# Reading a Helical Minibinder Against a Bacterial Nucleotidyltransferase

The target is a nucleotidyltransferase from Bacteria, and the binder is a 74-residue minibinder.

Target sequence: MAQNPDVRWRQRFENFQQALAQLLGAAELARTRPLSKLEQQGLIQAFEFTHELAWNTLKDFLARRGNTARIYGARDATREAFAADLIEDGQIWMKMLESRNATTHTYDEATADRMTQDILTRYVTEFEKLRDTLNKIGAEEGE

Starting binder sequence: SIKEVVKLMNEIRKIAIKSNQEIIAREFFLKVAALGDEKIAIKKLKKMLEIFKENYEKGKKVTKEDVDKVLKSN

Predicted starting complex, target first:
């Protein structure tokens, strides 16, 4: 009886894992040499897509579990995911939201450098933890 | 300039999110960033943005062939 049906969160999660794998590859390059300003923007955009997929995966997963909370955006998803123990560090996830706002409004080299550092030292680890958590849950439920 | 690169990437990202095309847009951004030339990147980003806008209006998805054509164009 493996056909159940909440295909949406699983498909979203697969896309998140693909995005994370590419983000990790870009992050590894950054650890071997400084990124150019263009490469830095590529890394930042890869983070943006990975985060977008992450919070939508969380939204879809929570809805599948019957969570009736209204999730209108990434902030709601973060709050509900933390309450459900799907993510460990809600403050880092909230900083991801702040980082996305800062890079959307105006380019600033200091902001881009800080975002790059936060991606490399904090954000990718949080995505890896989420990947591991959802892989474990998905394996248990897909049996 | 990098400011223009960021603006163009953000415009494309907004469309890609609305149309569930995050993977192909990210692939394009990583490839265009690897070109190493801001003027070339801006030209290709402008062309890719027009394709995303047009296809969105028509309910069509941007394809890997579209991306490859933009990356190879002058």
């Amino acid at each position: 009886m493996a056909q159940n049906p909440d295909v949406r969160w699983r498909q979203r999660f697969e896309n998140f894992q693909q995005a994370l794998a590419q983000l990790l590859g870009a992050a590894e390059l950054a650890r071997t040499r400084p990124l150019s300003k263009l490469e830095q923007q590529g890394l930042i955009q890869a983070f943006e897509f990975t985060h977008e997929l992450a919070w939508n995966t969380l939204k879809d997963f929570l809805a599948r579990r019957g969570n009736t909370a209204r999730i209108y955006g990434a902030r709601d998803a973060t709050r509900e995911a933390f309450a459900a123990d799907l993510i460990e560090d809600g403050q880092i996830w909230m900083k991801m939201l702040e980082s996305r706002n800062a890079t959307t409004h105006t380019y600033d080299e200091a902001t881009a450098d800080r975002m790059t550092q936060d991606i490399l030292t904090r954000y990718v680890t949080e995505f890896e933890k989420l990947r591991d958590t959802l892989n474990k849950i998905g394996a248990e439920e897909g049996e | 300039s990098i400011k223009e690169v960021v603006k163009l990437m953000n415009e494309i990202r907004k469309i890609a999110i609305k149309s569930n095309q995050e993977i192909i847009a990210r692939e394009f951004f990583l490839k265009v960033a690897a070109l190493g030339d801001e003027k070339i990147a801006i030209k290709k980003l402008k062309k890719m943005l027009e394709i995303f806008k047009e296809n969105y209006e028509k309910g069509k998805k941007v394809t890997k062939e579209d991306v490859d054509k933009v990356l190879k164009s002058n």

Read every effect on binding below as a forecast drawn from modelled structures, not as a laboratory measurement.

## Helices 1 and 2 over the target's Gln45–Phe49 stretch

Arg13 sits on the binder's helix 1, close to the target's Gln45, Glu48 and Phe49. Does R13K render the binder less effective at binding the target?

No; it is predicted to be equally effective, so the parent, here the starting design, stays as it is. Arg13 hydrogen-bonds to the target's Gln45, packs against Glu48 and Phe49, and lies near Arg100, a like charge. Lys13 gives up those contacts and forms a salt bridge with Glu48 instead. Elsewhere, the binder's Asn10 loses its hydrogen bond to Gln45, and Ala16 and Ala25 lose touch with Phe49. One plausible reading is that the new charge pairing offsets these losses.

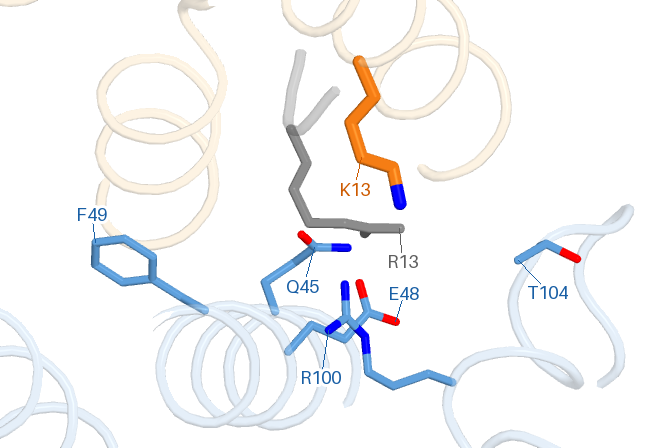
Close-up of R13K, with the old side chain in gray, the new one in orange and the target's Gln45, Glu48, Phe49, Arg100 and Thr104 in blue. Throughout, dashed lines are the polar contacts of just the one model drawn; some don't hold up in repeat predictions, and the text doesn't count them.

Arg26 lies on the binder's helix 2, facing the target's Ala19, Gln22, Ala46 and Phe49. Is the R26Y variant worth pursuing for binding?

Not for binding; the prediction is unchanged, and the parent stays. Arg26 packs against all four of those residues and hydrogen-bonds to Gln22. Tyr26 drops that hydrogen bond and packs on Gln45, Glu48 and Phe49. The binder's Ala16 and Glu22 also lose contact with Phe49. Tyrosine's aromatic ring probably suits Phe49 well enough to make up for the lost polar contact.

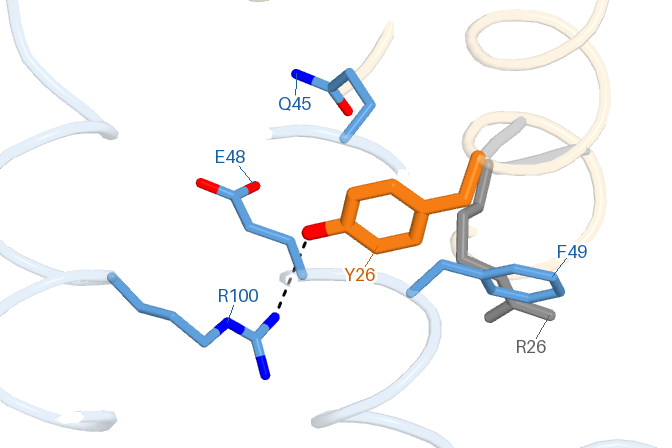
Close-up of R26Y, with the old binder laid onto the new pose and the target's Gln45, Glu48, Phe49 and Arg100 drawn.

Three swaps now come together: A25E and A33S on helix 2, and E38I on helix 3. Ala25 packs on the target's Phe49, Ala33 packs on Leu38, and Glu38 only grazes Leu38. Tell me what A25E, A33S and E38I together do to affinity for the target.

They lower it, by prediction, and the parent is kept. Glu25 has no steady contact with the target, Ser33 stays on Leu38, and Ile38 loses even the faint contact that Glu38 had. The binder's Arg13 and Ala16 also come away from Phe49, and Asn10 loses its hydrogen bond to Gln45. A charged glutamate is an unlikely partner for greasy Phe49, which may contribute, but the three swaps are never separated, so none can be blamed alone.

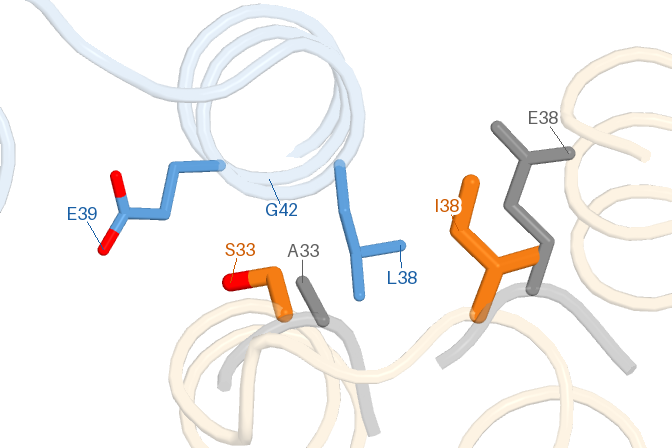
Close-up of A33S and E38I, with the target's Leu38, Glu39 and Gly42 drawn.

## The start of helix 2, near Asn15 and Gln18

Ile23 sits near the start of the binder's helix 2 and packs on the target's Asn15. Should I prioritize I23P when choosing which binders to make?

Yes, prioritize it; predicted binding rises, and I23P is carried forward into a new parent. The contacts do not explain why. Pro23 leaves Asn15 and makes only faint contact with Gln18 and Gln22. The binder's Ala16 loses Phe49 and Arg26 loses Ala46, while Ile2 gains Gln41. On contacts alone this looks like a loss, so the cause stays open.

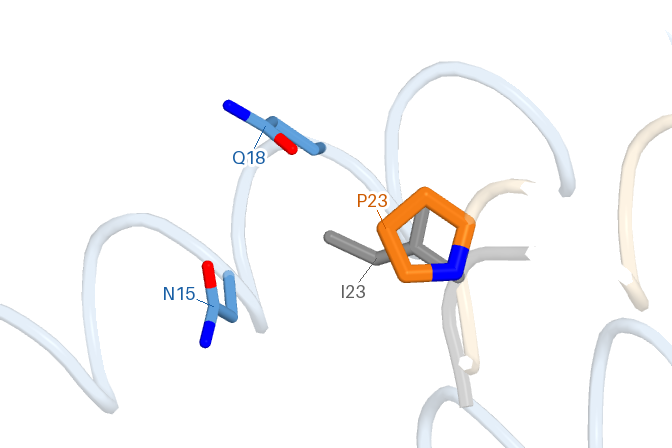
Close-up of I23P, with the target's Asn15 and Gln18 drawn.

## The middle of helix 2, facing Gln22, Gln45 and Phe49

Arg26 comes up again, now in the parent that carries Pro23. Does R26K render the binder less effective at binding the target?

Yes, less effective, according to the prediction, and the parent stays. Arg26 packs on the target's Ala19, Gln22 and Phe49 and hydrogen-bonds to Gln22. Lys26 keeps Ala19 and Phe49 and picks up Ala46, but it loses Gln22 altogether. The positive charge is the same, so charge is not the difference. The likelier cost is the missing hydrogen bond, with no aromatic ring to compensate as there is in R26Y. New contacts elsewhere, including a salt bridge from the binder's Arg13 to Glu48, do not rescue the mutant.

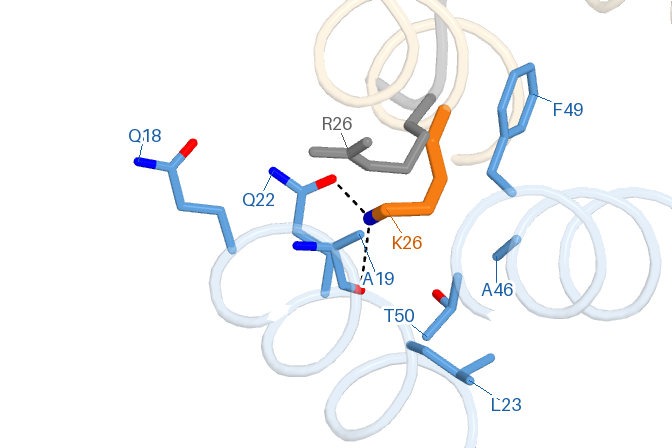
Close-up of R26K, with the target's Gln18, Ala19, Gln22, Leu23, Ala46, Phe49 and Thr50 drawn.

Phe29, further along helix 2, packs on the target's Gln45 and Phe49. Is the F29W variant worth pursuing for binding?

No, it is predicted to bind far worse, and the parent is kept. Trp29 still touches Gln45 but trades Phe49 for Leu38, Gln41 and Gly42. Its neighbor Leu30 moves from Gly42 to Gln22. The count of neighbors goes up while the prediction drops sharply, so more contact is not better contact here. Tryptophan is larger than phenylalanine, and the site may simply not have room for it.

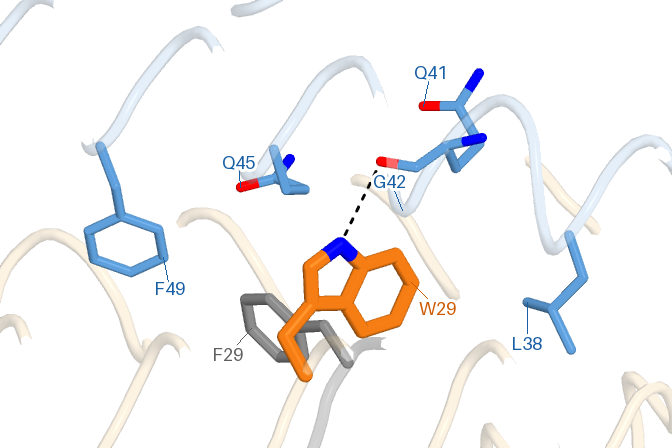
Close-up of F29W, with the target's Leu38, Gln41, Gly42, Gln45 and Phe49 drawn.

The same position can also take a side chain much closer in shape to phenylalanine. Tell me what F29Y does to affinity for the target.

It lowers it, and by a large margin in the prediction, so Phe29 remains in the parent. Tyr29 packs on the target's Gln45 and Phe49 just as Phe29 does. The recorded losses are elsewhere: the binder's Val6 leaves Tyr107 and Leu30 leaves Gly42. Tyrosine differs from phenylalanine by one polar hydroxyl, which may be unwelcome in a greasy spot, but the contacts alone do not account for so large a drop.

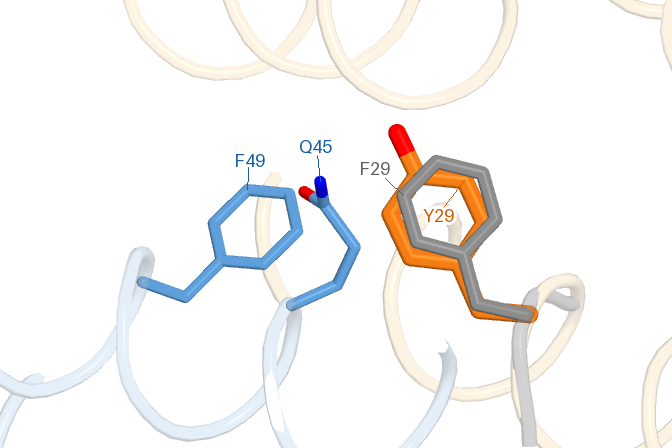
Close-up of F29Y, with the target's Gln45 and Phe49 drawn.

## Helix 2 at Phe49 and Leu53, and across to helix 1

Glu22, beside Pro23 near the start of helix 2, packs on the target's Phe49. Should I prioritize E22H when choosing which binders to make?

Yes, prioritize it; binding is predicted to rise, and E22H joins I23P in the new parent. His22 keeps Phe49 and adds Leu53. Around it, the binder's Ala16 returns to Phe49, Arg26 to Ala46, and Leu30 gains Gln22. A likely reason is that histidine's aromatic ring suits Phe49 and Leu53 better than a negatively charged glutamate does.

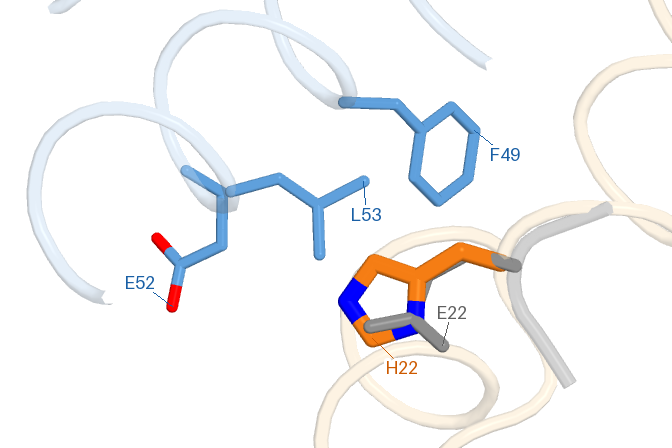
Close-up of E22H, with the target's Phe49, Glu52 and Leu53 drawn.

Another mutant takes three swaps at once: R13K on helix 1, with R26S and E27D on helix 2. Does the combination of R13K, R26S and E27D render the binder less effective at binding the target?

No, more effective, as predicted, and all three swaps are carried forward. Arg13 had a hydrogen bond to the target's Gln45, packing on Glu48 and Phe49, and Arg100 close by. Lys13 keeps the hydrogen bond and the packing on Phe49, adds packing on Gln45, and forms a salt bridge with Glu48. Ser26 gives up Ala19 and Ala46 but keeps Phe49 and the hydrogen bond to Gln22. Asp27, like Glu27, only brushes Gln22. Pro23 now packs on Asn15 and Gln18, and His22 reaches Glu52. The salt bridge may help, but the gain belongs to the set: R13K alone made no difference in the starting design, and R26S and E27D are not tested singly.

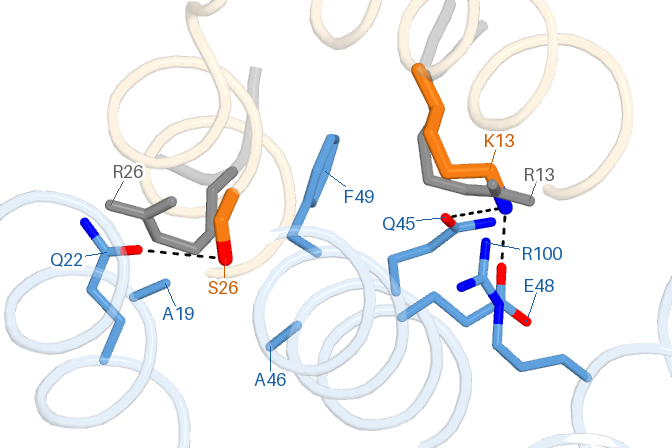
Close-up of R26S and R13K, with the target's Ala19, Gln22, Gln45, Ala46, Glu48, Phe49 and Arg100 drawn.

## Position 23 beside Asn15, Gln18 and Gln22

In the current parent, Pro23 packs on the target's Asn15 and Gln18, and its backbone hydrogen-bonds to Gln22. Is the P23L variant worth pursuing for binding?

Not for binding; the prediction is unchanged and Pro23 stays. Leu23 keeps both packing partners and the backbone hydrogen bond, and adds Ala19. One more greasy contact at this spot seems to be worth little.

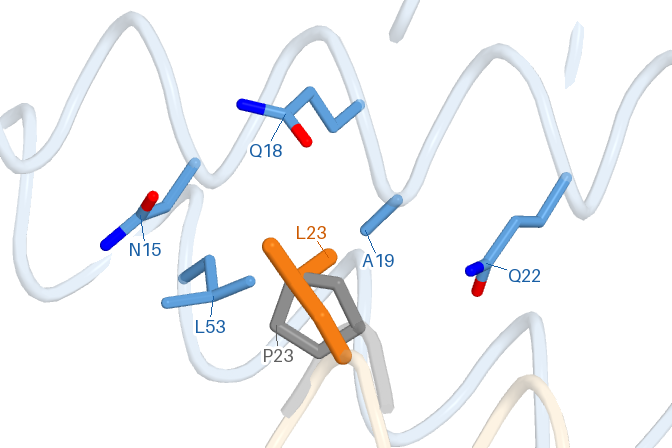
Close-up of P23L, with the target's Asn15, Gln18, Ala19, Gln22 and Leu53 drawn.

A bulkier, aromatic side chain can be tried at the same place. Tell me what P23F does to affinity for the target.

It leaves it unchanged, by prediction, and the parent stands. Phe23 packs on the target's Gln18 and Gln22 and lets go of Asn15, while the backbone hydrogen bond to Gln22 remains. Proline, leucine and phenylalanine all come out level here, perhaps because that hydrogen bond does not depend on the side chain.

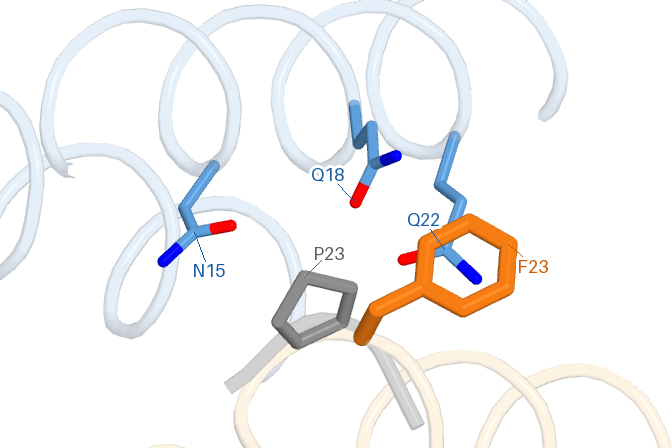
Close-up of P23F, with the target's Asn15, Gln18 and Gln22 drawn.

## The edge at Tyr107 and Leu38

Lys3, near the start of helix 1, packs on the target's Tyr107, which sits in a loop. Should I prioritize K3F when choosing which binders to make?

No particular reason; predicted binding is unchanged, and Lys3 stays. Phe3 packs on Tyr107 too, and on nothing else. An aromatic ring could suit a tyrosine, yet the model shows no benefit from exchanging the charged chain for one.

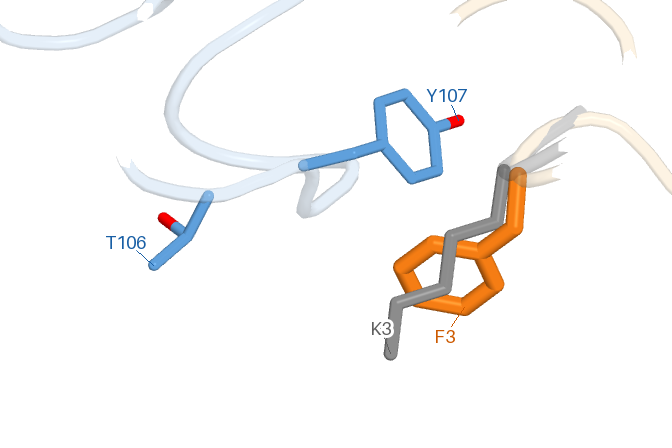
Close-up of K3F, with the target's Thr106 and Tyr107 drawn.

Ala41, on helix 3, packs on the target's Leu38. Does A41V render the binder less effective at binding the target?

No; it is predicted to be equally effective, and the parent is kept. Val41 rests on Leu38 as Ala41 does. The side chain is slightly larger and still greasy, but it gains no new partner, which fits the level result.

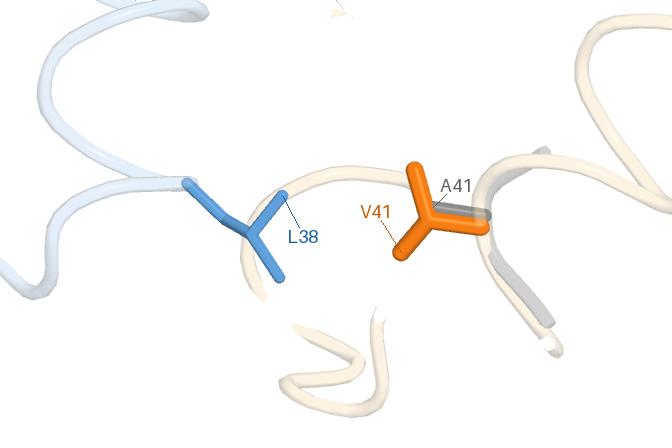
Close-up of A41V, with the target's Leu38 drawn.

## Position 26 between Gln22 and Phe49

Ser26, on helix 2, hydrogen-bonds to the target's Gln22 and packs on Phe49. Is the S26I variant worth pursuing for binding?

Not for binding; the prediction does not move, and Ser26 stays. Ile26 loses the hydrogen bond but packs on Ala19, Gln22, Ala46 and Phe49. Nearby, the binder's Pro23 loses Asn15 and Leu30 loses Ala46. Wider greasy packing probably pays for the lost polar contact without exceeding it.

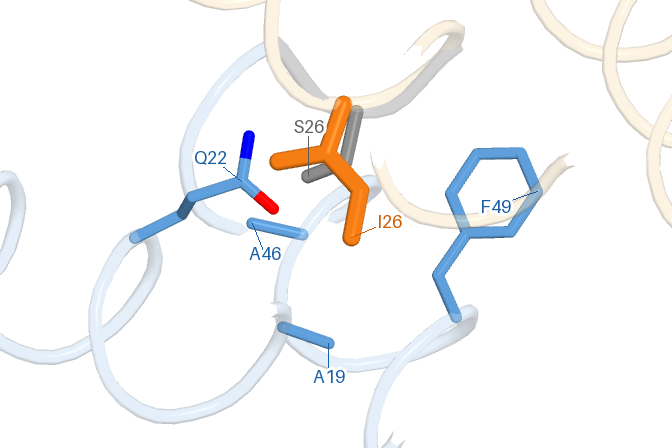
Close-up of S26I, with the target's Ala19, Gln22, Ala46 and Phe49 drawn.

## Both ends of helix 1

Ile2, at the start of helix 1, packs on the target's Lys37, Leu38, Gln41 and Tyr107. Tell me what I2L does to affinity for the target.

It leaves it unchanged in the prediction, and Ile2 stays. Leu2 keeps Lys37, Leu38 and Tyr107 but loses Gln41. The side chain of the binder's Asn10 gains a hydrogen bond to the backbone of Thr104. Leucine and isoleucine are equally greasy and equal in size, so a level result is unsurprising.

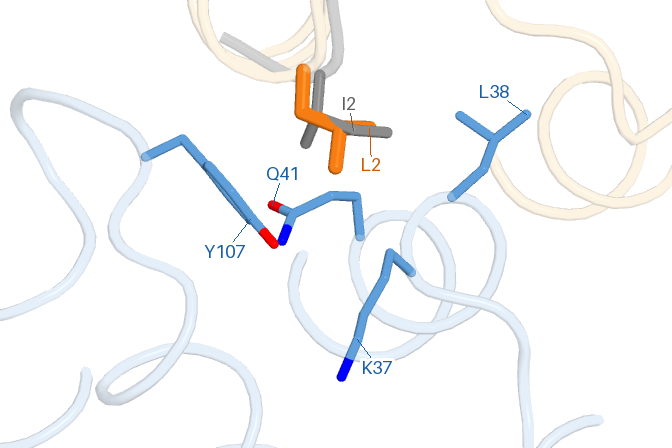
Close-up of I2L, with the target's Lys37, Leu38, Gln41 and Tyr107 drawn.

Lys13, further along helix 1, hydrogen-bonds to the target's Gln45, packs on Gln45 and Phe49, and forms a salt bridge with Glu48. Should I prioritize K13L when choosing which binders to make?

No, deprioritize it; predicted binding falls a long way, and the parent keeps Lys13. Leu13 holds on to Phe49 alone, and the binder's Ile17 also loses Phe49. Leucine has no charge to offer Glu48 and cannot hydrogen-bond through its side chain, which probably explains much of the drop.

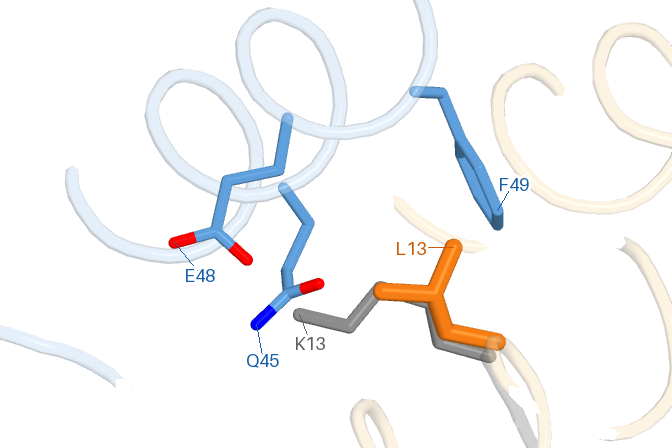
Close-up of K13L, with the target's Gln45, Glu48 and Phe49 drawn.

## Helix 1 and helix 2 together around Phe49

Three swaps arrive together: K13D and A16S on helix 1, and F29Y on helix 2. In the parent, Lys13 pairs with the target's Glu48, Ala16 packs on Phe49, and Phe29 packs on Gln45 and Phe49. Does the combination of K13D, A16S and F29Y render the binder less effective at binding the target?

Yes, far less effective, by prediction, and the parent is kept. Asp13 sets a negative charge near Glu48, where a salt bridge used to be. Ser16 has no steady contact with the target, and Tyr29 keeps Gln45 but loses Phe49. The binder's Asn10 and Ile17 lose contacts as well. Like charges repel, so K13D plausibly hurts, and F29Y alone was costly in an earlier parent. The shares cannot be divided, and A16S is never seen alone.

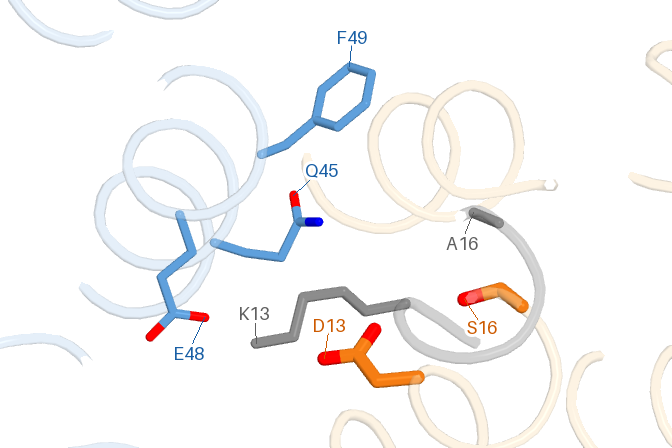
Close-up of K13D and A16S, with the target's Gln45, Glu48 and Phe49 drawn.

## Three contact points at once

I2M on helix 1 is combined with H22E and S26I on helix 2. The parent's Ile2 packs near Leu38 and Tyr107, His22 on Phe49, Glu52 and Leu53, and Ser26 on Phe49 with its hydrogen bond to Gln22. Is the variant with I2M, H22E and S26I worth pursuing for binding?

Not for binding; it is predicted to be unchanged, and the parent stays. Met2 keeps all four of Ile2's partners. Glu22 keeps Phe49 and Leu53 but loses Glu52. Ile26 swaps the hydrogen bond for packing on Ala19, Gln22, Ala46 and Phe49. Asn10 gains a hydrogen bond to the backbone of Thr104, while Lys3 loses Tyr107. Small gains and losses may cancel, but the combination cannot show how much any one swap matters.

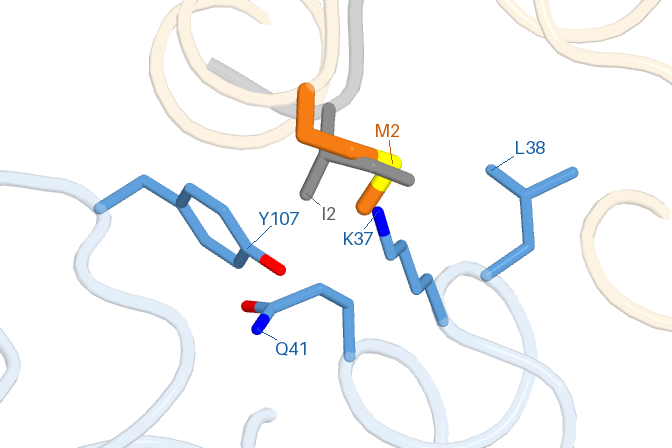
Close-up of I2M, with the target's Lys37, Leu38, Gln41 and Tyr107 drawn.

The best design overall is therefore the parent that carries R13K, E22H, I23P, R26S and E27D. It is predicted to bind far better than the starting design.

Final binder sequence: SIKEVVKLMNEIKKIAIKSNQHPIASDFFLKVAALGDEKIAIKKLKKMLEIFKENYEKGKKVTKEDVDKVLKSN

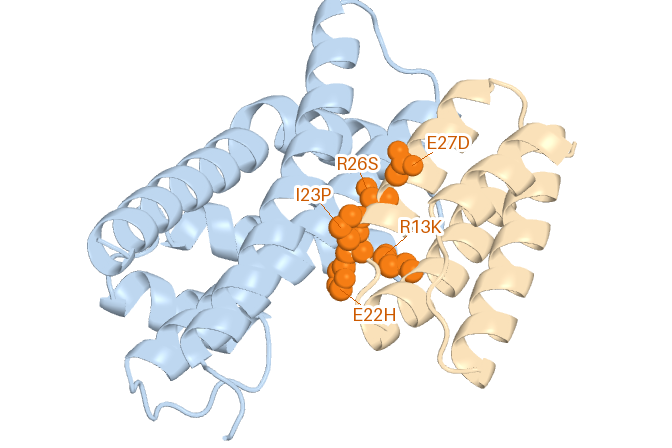
The whole final complex, with the target in pale blue, the binder in pale orange and the side chains that differ from the start shown as orange spheres.

## What this target wants from a binder

The predictions favor a binder whose helices 1 and 2 close around the target's Phe49, with Gln45 and Glu48 on one side and Gln22 on the other.

Position 29 is the strictest. It favors phenylalanine: both tryptophan and tyrosine bring large predicted losses, even though tyrosine alone keeps the same contacts.

Position 13 favors a positive charge facing Glu48. Arginine and lysine are level in the starting design, while leucine is far worse. Aspartate is far worse too, though only in company with other swaps. A greasy or negative side chain is best avoided here.

Position 26 is more forgiving. Serine, isoleucine, arginine and tyrosine all appear in designs that hold level or improve, so either a hydrogen bond to Gln22 or good packing around Phe49 seems to serve. Lysine, which offers neither fully, is the one to avoid.

Position 22 favors histidine over glutamate when tested alone, but a later combination that restores glutamate comes out level, so the preference is tentative. At position 23, replacing isoleucine with proline helps for reasons the contacts do not show, and leucine or phenylalanine then does as well as proline.

The edge near Leu38 and Tyr107 asks for little more than modest packing: swaps at positions 2, 3 and 41 leave the predictions level. Position 25, against Phe49, is probably a poor place for a charge, and position 16 is probably better left as alanine, but both hints come only from combined swaps.

The broader lesson is that the number of contacts is a weak guide here. What the predictions favor is the right character at each spot: an unmodified aromatic ring at 29, a positive charge at 13, and freedom to vary at the edge.